The binder covered a patch of topoisomerase II from Gammaproteobacteria made up of several β-strands, part of a helix and neighbouring loops. This surface combined hydrophobic side chains, a group of basic residues and backbone groups open to hydrogen bonding.

The target sequence, possibly a single domain of the protein, was: MPSLVLEISLTADEFLAVYQGRANRVLLRSRDGRKVSLPAHHLRPHLGHGGVRGTFQLDFSADGQLLSLRRLA

The starting binder was a 120-residue nanobody: EVQLVESGGGVVQPGGSLRLSCAASGFTISEFYMYWYRQAAGIERELIARIDLDGSTRYVDSVKGRFTISRDNSENTMYLQMNSLRAEDTGLYYCAKNFYGYDDDRPVVWGQGTLVTVSS

Computed backbone of the complex, before any changes:
């Protein structure tokens, strides 16, 4: 099952600026250098006092559909 | 189930035009980076056009100004308008889709292809 591990570190101001922006997408980079553009709403449940921070895993179907986004740490 | 079905290929004279269609099912086309590739005999598949999530477009230099990628979100269909066709445009044309959110030009789902032959 394809997956990708992301290290995310967005302040609350940075996240909200993207979330409320016209495109509403966050450009993220994995540890291996792959770029992923996600609608910001996927990260909103993980917004805390320090913003959105942590190690996350995206899981995909073989056809590339997003199945889950999970916090690892 | 995710499917991509190309149509619109055919035989055309140099200088002619064709419009290719890519009907998508099982996903919303506007949520993914979508591509047109082509493959001539004896050559690896070549990316020729990409449409981004916001609708902006990119083209390889050899087709720039002659080909136009577009999509109709209400029909869940992507198009390639090909004008001023040349013999070197002959090949099998594929539409393709990446993983959700990926913009790395390495699609994972391909259609069956539609053949374009440019000959006098």
């Amino acid at each position: 099952m394809p997956s990708l591990v992301l290290e995310i570190s967005l302040t609350a101001d940075e996240f909200l600026a993207v979330y409320q922006g016209r495109a509403n997408r966050v450009l993220l980079r994995s540890r291996d250098g792959r770029k992923v553009s996600l609608p910001a709403h996927h990260l909103r449940p993980h917004l805390g006092h320090g913003g959105v921070r942590g190690t996350f895993q995206l899981d995909f179907s073989a056809d590339g559909q997003l199945l889950s986004l999970r916090r690892l740490a | 189930e995710v499917q991509l079905v190309e149509s619109g290929g055919g035989v055309v004279q140099p200088g002619g035009s064709l419009r290719l269609s890519c009907a998508a099912s099982g996903f919303t086309i506007s949520e993914f980076y979508m591509y047109w590739y082509r493959q001539a005999a004896g050559i690896e598949r070549e990316l020729i056009a990409r449409i981004d999530l916001d609708g902006s477009t990119r083209y390889v230099d050899s087709v720039k100004g002659r080909f136009t990628i577009s999509r109709d979100n209400s029909e869940n269909t992507m198009y390639l308008q090909m004008n001023s066709l040349r013999a070197e445009d002959t090949g099998l044309y594929y539409c393709a889709k990446n993983f959700y959110g990926y913009d790395d030009d390495r699609p994972v789902v391909w259609g069956q292809g539609t053949l374009v032959t440019v000959s006098s």

Residues were numbered sequentially along each chain, not by an antibody scheme. The nanobody's CDR3 loop made most of the contacts, lying against the target's strand from Arg34 to Pro39 and its loop from Asp63 to Leu66, with additions from CDR1, CDR2 and the framework. All structures and changes in binding were computed, not measured. Each round made replacements in the current lead, the best nanobody up to that point, and was compared with it.

## Round 1: K97L and D104Q

Together, K97L and D104Q in CDR3 gave a large predicted loss. Binder Lys97 had hydrogen-bonded to the target's Gln65 and Asp63 backbone, which a leucine side chain cannot do, whereas binder Asp104 had only grazed target Arg34. The variant could not be placed reliably on the target, and the two effects were not separable.

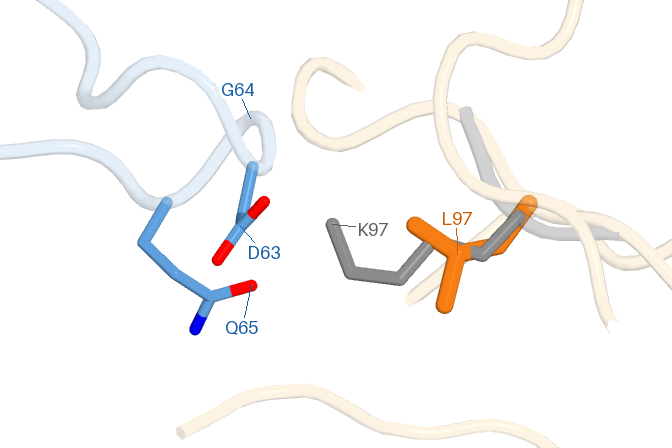
K97L is overlaid on the earlier pose, with the old side chain gray, the new one orange and target Asp63, Gly64 and Gln65 blue. Throughout, dashed lines are the polar contacts of just the one model drawn; the description keeps to bonds found in a majority of the models.

## Round 2: V108P

V108P in CDR3 greatly reduced predicted binding. The valine had made only glancing contact with target Ala62, Asp63 and Gly64, too little to explain the result. No dependable pose emerged; proline, which restricts the backbone and lacks an amide hydrogen, may have distorted CDR3.

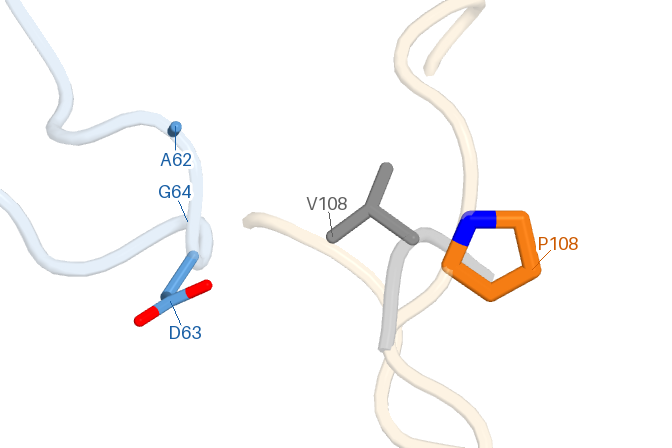
V108P is overlaid on the earlier pose beside target Ala62, Asp63 and Gly64.

## Round 3: G101A

The predicted effect of G101A in CDR3 was strongly negative. The glycine had formed a backbone-to-backbone hydrogen bond with target Ser37, and the variant's placement was uncertain. Such a close approach may leave no room for a methyl group, or may require backbone angles that suit only glycine.

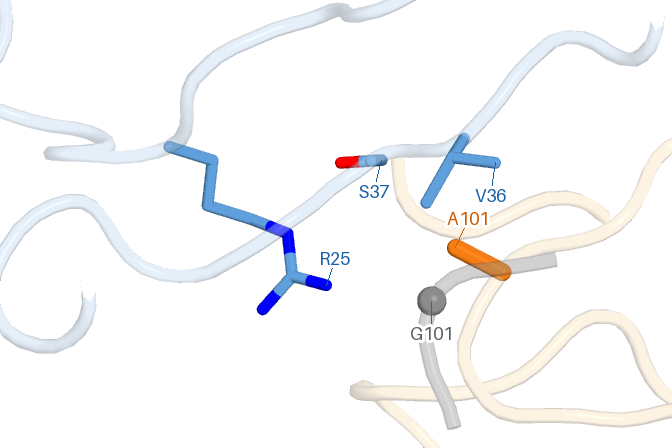
G101A is shown with target Arg25, Val36 and Ser37.

## Round 4: F32N and K97Y

Combining F32N in CDR1 with K97Y in CDR3 sharply reduced predicted binding. Both original residues had engaged target Gln65, the phenylalanine by packing and the lysine by a hydrogen bond, alongside its bond to target Asp63. Either replacement could have disrupted this area, and no reliable complex was obtained.

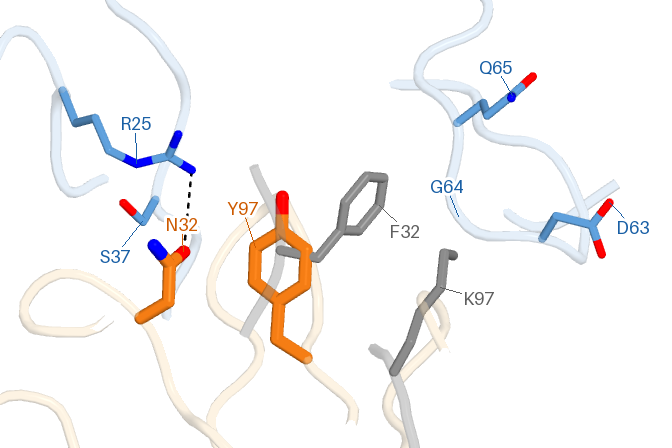
F32N and K97Y appear with target Arg25, Ser37, Asp63, Gly64 and Gln65.

## Round 5: Y100F

Y100F in CDR3 produced a predicted loss. The tyrosine had nestled among target Leu38, Pro39, His42 and Leu66, hydrogen-bonding to His42 and, through its backbone, to target Gly64. Phenylalanine keeps the ring but lacks the hydroxyl, so a missing His42 bond was a plausible cause, although the pose was too uncertain to confirm it.

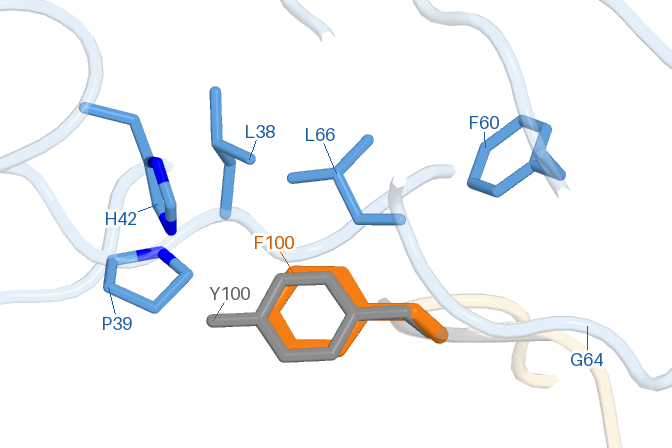
Y100F is drawn among target Leu38, Pro39, His42, Phe60, Gly64 and Leu66.

## Round 6: K97Y and F99I

A large predicted loss followed K97Y and F99I in CDR3. Binder Phe99 had rested against target Pro2, Phe60 and Gly64, so the pair removed an aromatic ring as well as the hydrogen-bonding lysine. The new contacts could not be established, nor either replacement singled out.

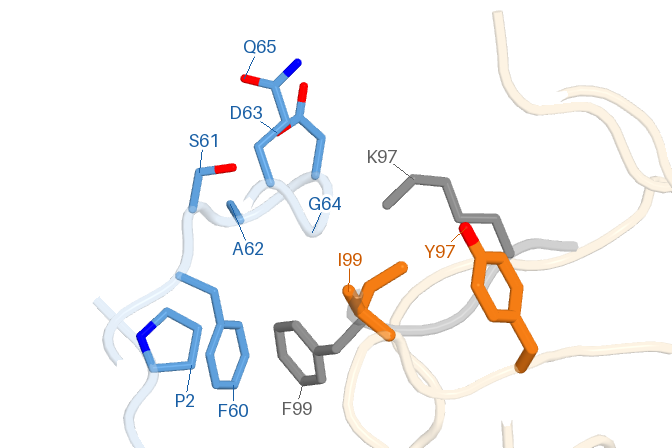
K97Y and F99I are shown with target Pro2 and Phe60 through Gln65.

## Round 7: L53F

L53F in CDR2 improved predicted binding. Leucine had packed against target Arg25; phenylalanine kept that contact and also reached target Ser37. The broader, flat ring probably covered these strand residues more fully, and aromatic faces generally pair well with arginine. This variant became the current lead.

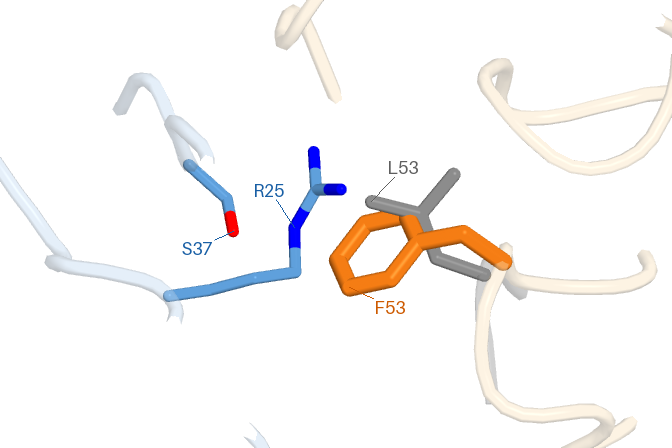
L53F appears beside target Arg25 and Ser37.

## Round 8: F27G and Y100R

With F27G in CDR1 and Y100R in CDR3, predicted binding was greatly reduced. Binder Phe27 had only brushed target Gln65, while binder Tyr100 had occupied a largely hydrophobic site, now including target Phe60. No clear pose resulted. Charged arginine may have suited that site poorly, and glycine may have loosened CDR1.

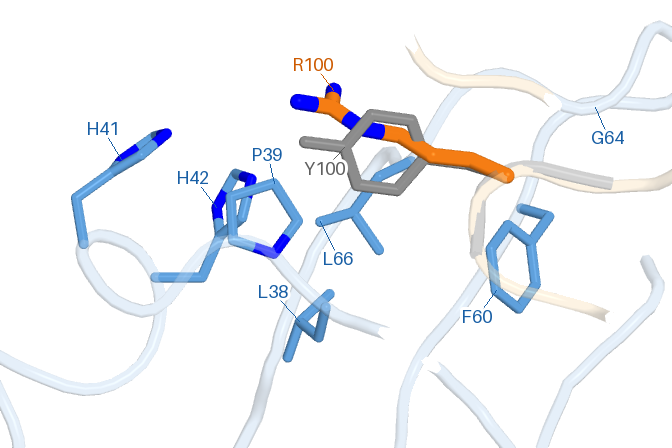
Y100R is shown with target Leu38, Pro39, His41, His42, Phe60, Gly64 and Leu66.

## Round 9: F27Q and Y102K

F27Q in CDR1 and Y102K in CDR3 had a strongly negative predicted effect. Binder Tyr102 had lain against target Leu4, Arg34, Val36 and Phe60, where lysine would bring positive charge near an arginine and nonpolar groups. That explanation remained tentative, since the variant had no trustworthy pose and losing binder Phe27 might have unsettled CDR1.

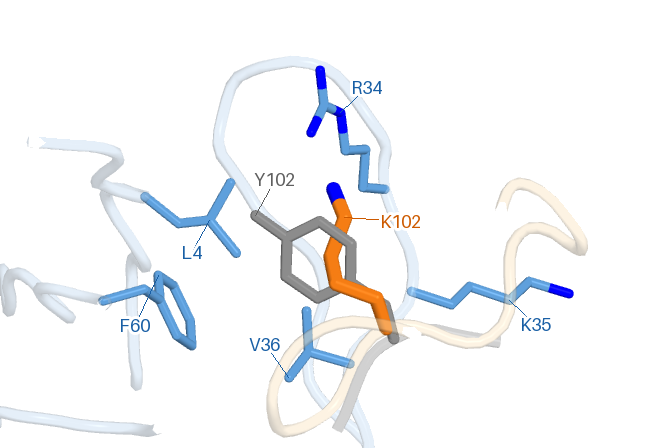
Y102K is overlaid on the earlier pose with target Leu4, Arg34, Lys35, Val36 and Phe60.

## Round 10: K97L

On its own, K97L caused a large predicted loss. The complex could no longer be modelled reliably, consistent with a need for the lysine's hydrogen bonds to target Asp63 and Gln65. This suggested that K97L alone could have accounted for round 1.

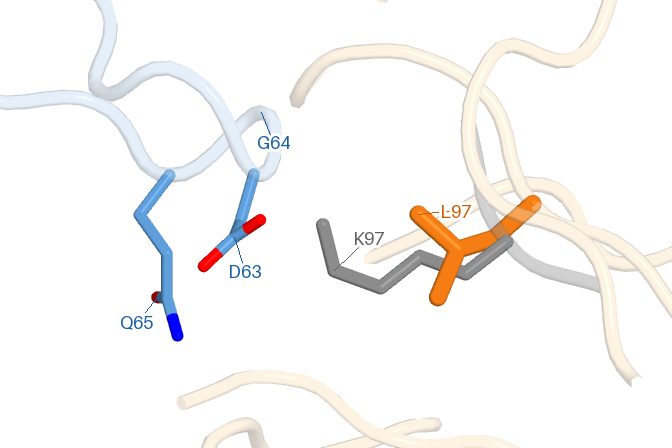
K97L is drawn beside target Asp63, Gly64 and Gln65.

## Round 11: Y100F

Y100F, now in a nanobody carrying Phe53, again reduced predicted binding. The ring retained all its packing partners and the backbone bond to target Gly64 persisted, but the hydrogen bond to target His42 disappeared. A new backbone bond between binder Asp103 and target Lys35 apparently did not compensate, pointing to a role for the hydroxyl itself.

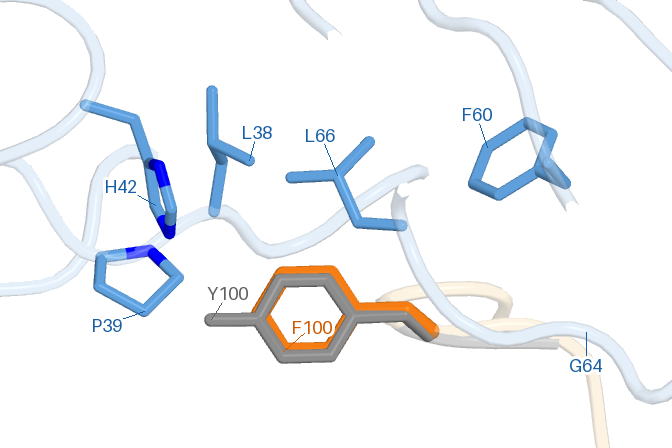
Y100F appears with target Leu38, Pro39, His42, Phe60, Gly64 and Leu66.

## Round 12: F32H

For F32H in CDR1, the predicted effect was negative. Phenylalanine had packed against target Gln65, which the smaller, more polar histidine scarcely reached. Weaker packing was the likely cause, even though binder Asp103 again gained a backbone bond to target Lys35.

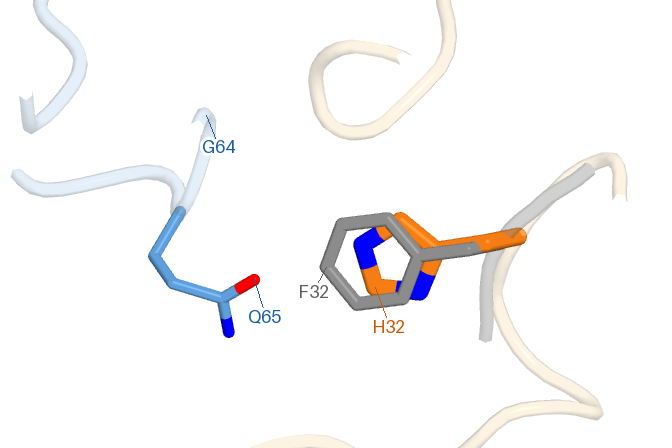
F32H is shown beside target Gly64 and Gln65.

## Round 13: K97Y and Y100W

Predicted binding was sharply reduced by K97Y with Y100W in CDR3. The pair replaced side chains that had hydrogen-bonded to target Asp63, Gln65 and His42 with bulkier ones. Lost bonds or crowding could have been responsible, but the pose was unresolved and neither replacement was isolated.

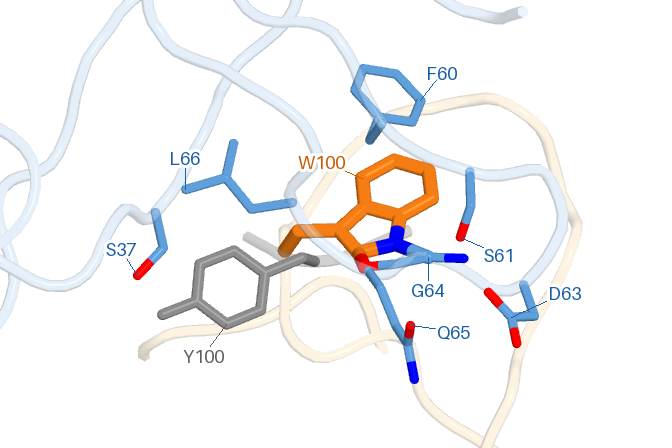
Y100W is drawn with target Ser37, Phe60, Ser61 and Asp63 through Leu66.

## Round 14: Y102V

Y102V in CDR3 gave a large predicted gain. Tyrosine had packed against target Leu4, Arg34, Val36 and Phe60, whereas valine only skimmed target Leu4, Arg34, Lys35 and Phe60. However, binder Asp103 gained a backbone hydrogen bond with target Lys35, and binder Asp104 a salt bridge with target Arg34.

The small, β-branched valine, which favors an extended backbone, may have let CDR3 settle along the target strand. The Lys35 bond was probably not the whole explanation, having also appeared in rounds 11 and 12. The variant, carrying L53F and Y102V, became the current lead.

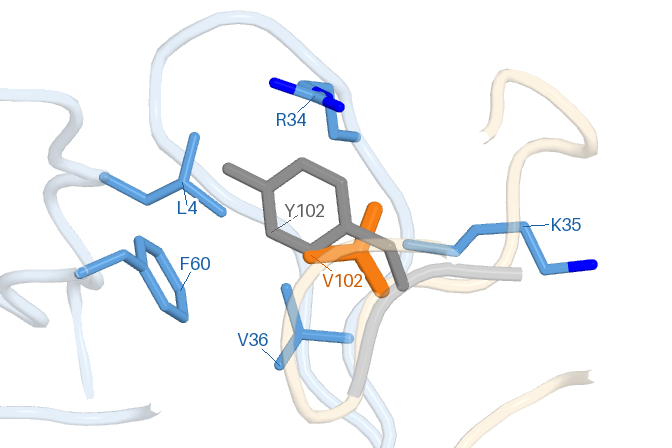
Y102V appears with target Leu4, Arg34, Lys35, Val36 and Phe60.

## Round 15: E31D

E31D in CDR1 left predicted binding essentially unchanged. Glutamate had made no consistent contact, and aspartate only grazed target Arg25. Shortening a peripheral side chain while keeping its charge presumably altered little, and the replacement was not carried forward.

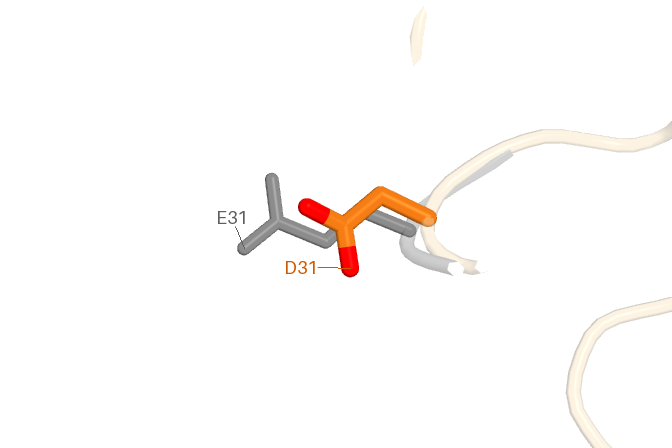
E31D is shown with no target residue near enough to be drawn.

## Round 16: F99H and Y100E

The CDR3 replacements F99H and Y100E brought a large predicted loss. Histidine kept contact with target Phe60 and Gly64 but lost Pro2. Glutamate kept the backbone bond to target Gly64, touched target Leu66 and bonded to its backbone, but gave up target Leu38, Pro39, His42 and Phe60. Diminished hydrophobic packing probably mattered, though each replacement's share was unknown.

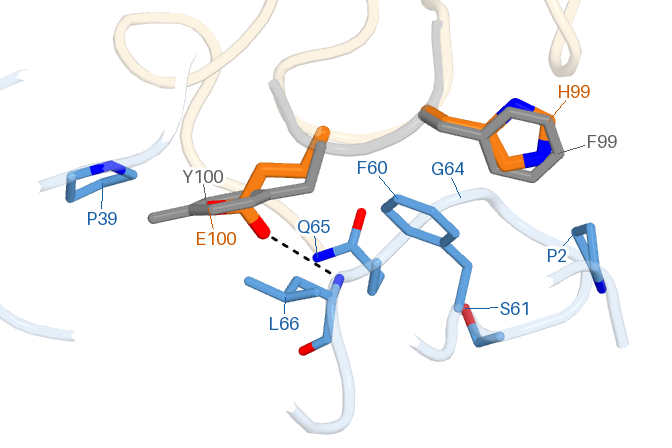
F99H and Y100E appear with target Pro2, Pro39, Phe60, Ser61 and Gly64 through Leu66.

## Round 17: Y33T and D103R

Y33T in CDR1 and D103R in CDR3 together improved predicted binding. The tyrosine had lightly touched target Ser37, and threonine made no lasting contact. Arginine kept the backbone bond to target Lys35 but exchanged aspartate's salt bridge and packing there for packing against Ser37. Binder Phe99 also gained contact with target Arg34.

The long arginine may have used room vacated by the tyrosine, but neither replacement could be credited alone. Both entered the current lead.

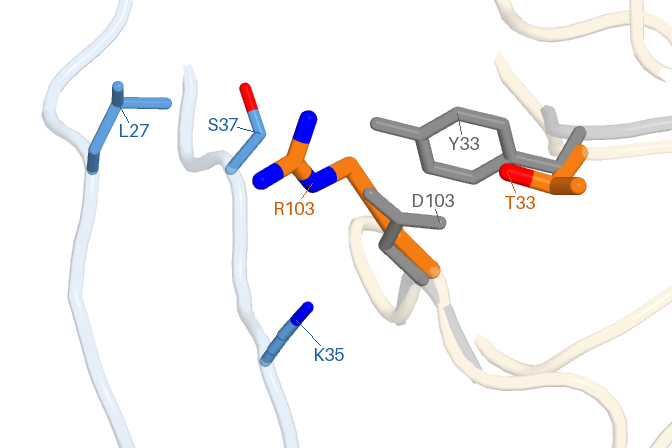
Y33T and D103R are drawn with target Leu27, Lys35 and Ser37.

## Round 18: Y100N

The predicted effect of Y100N in CDR3 was strongly negative. Asparagine retained only the backbone bond to target Gly64 and packing against target Leu66. Binder Val2 and Lys97 also lost their contacts with target Gln65, although the backbone of binder Gly26 bonded to it and binder Arg103 gained packing against target Lys35. A small polar side chain probably could not fill the tyrosine's site, and the current lead was retained.

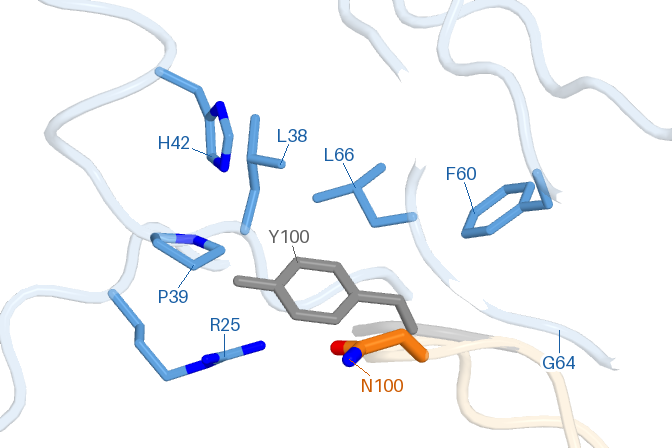
Y100N is shown with target Arg25, Leu38, Pro39, His42, Phe60, Gly64 and Leu66.

## The resulting nanobody

The best design overall carried Y33T, L53F, Y102V and D103R. It showed a large predicted gain over the starting nanobody, and its interface was modelled with confidence.

Its sequence was: EVQLVESGGGVVQPGGSLRLSCAASGFTISEFTMYWYRQAAGIERELIARIDFDGSTRYVDSVKGRFTISRDNSENTMYLQMNSLRAEDTGLYYCAKNFYGVRDDRPVVWGQGTLVTVSS

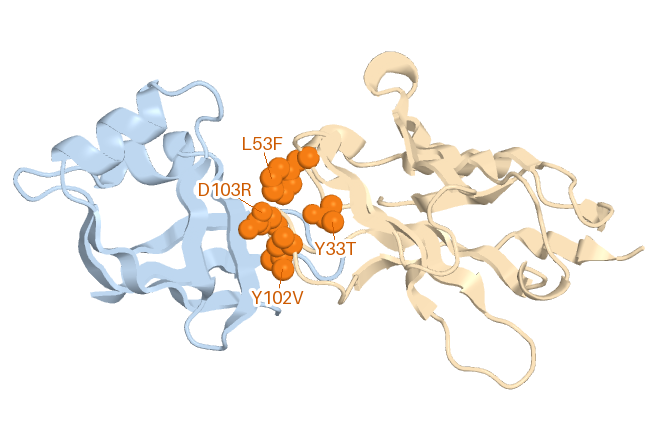
The whole final complex shows the target in pale blue and the binder in pale orange, with side chains that differ from the start as orange spheres.

The predictions favored an interface carried by CDR3. At binder position 97 they favored lysine, donating hydrogen bonds to target Asp63 and Gln65. At 100 they favored tyrosine, with its ring in the hydrophobic site and its hydroxyl bonded to target His42, and at 101 glycine, close against target Ser37. Binder Phe99 added aromatic packing, though it was never varied alone.

Further along the binder, compact Val102 was preferred to tyrosine, apparently helping position 103 pair with the backbone of target Lys35 and binder Asp104 reach target Arg34. Binder Arg103 and Thr33 were supported only as a pair. Outside CDR3, phenylalanine was favored at position 32, against target Gln65, and at 53, against target Arg25 and Ser37.

The predictions argued against leucine at binder position 97, phenylalanine or asparagine at 100, alanine at 101, proline at 108 and histidine at 32. Tyrosine at 97, charged residues or tryptophan at 100, lysine at 102 and replacements of Phe27 or Phe99 were also suspect, but only on the evidence of paired changes.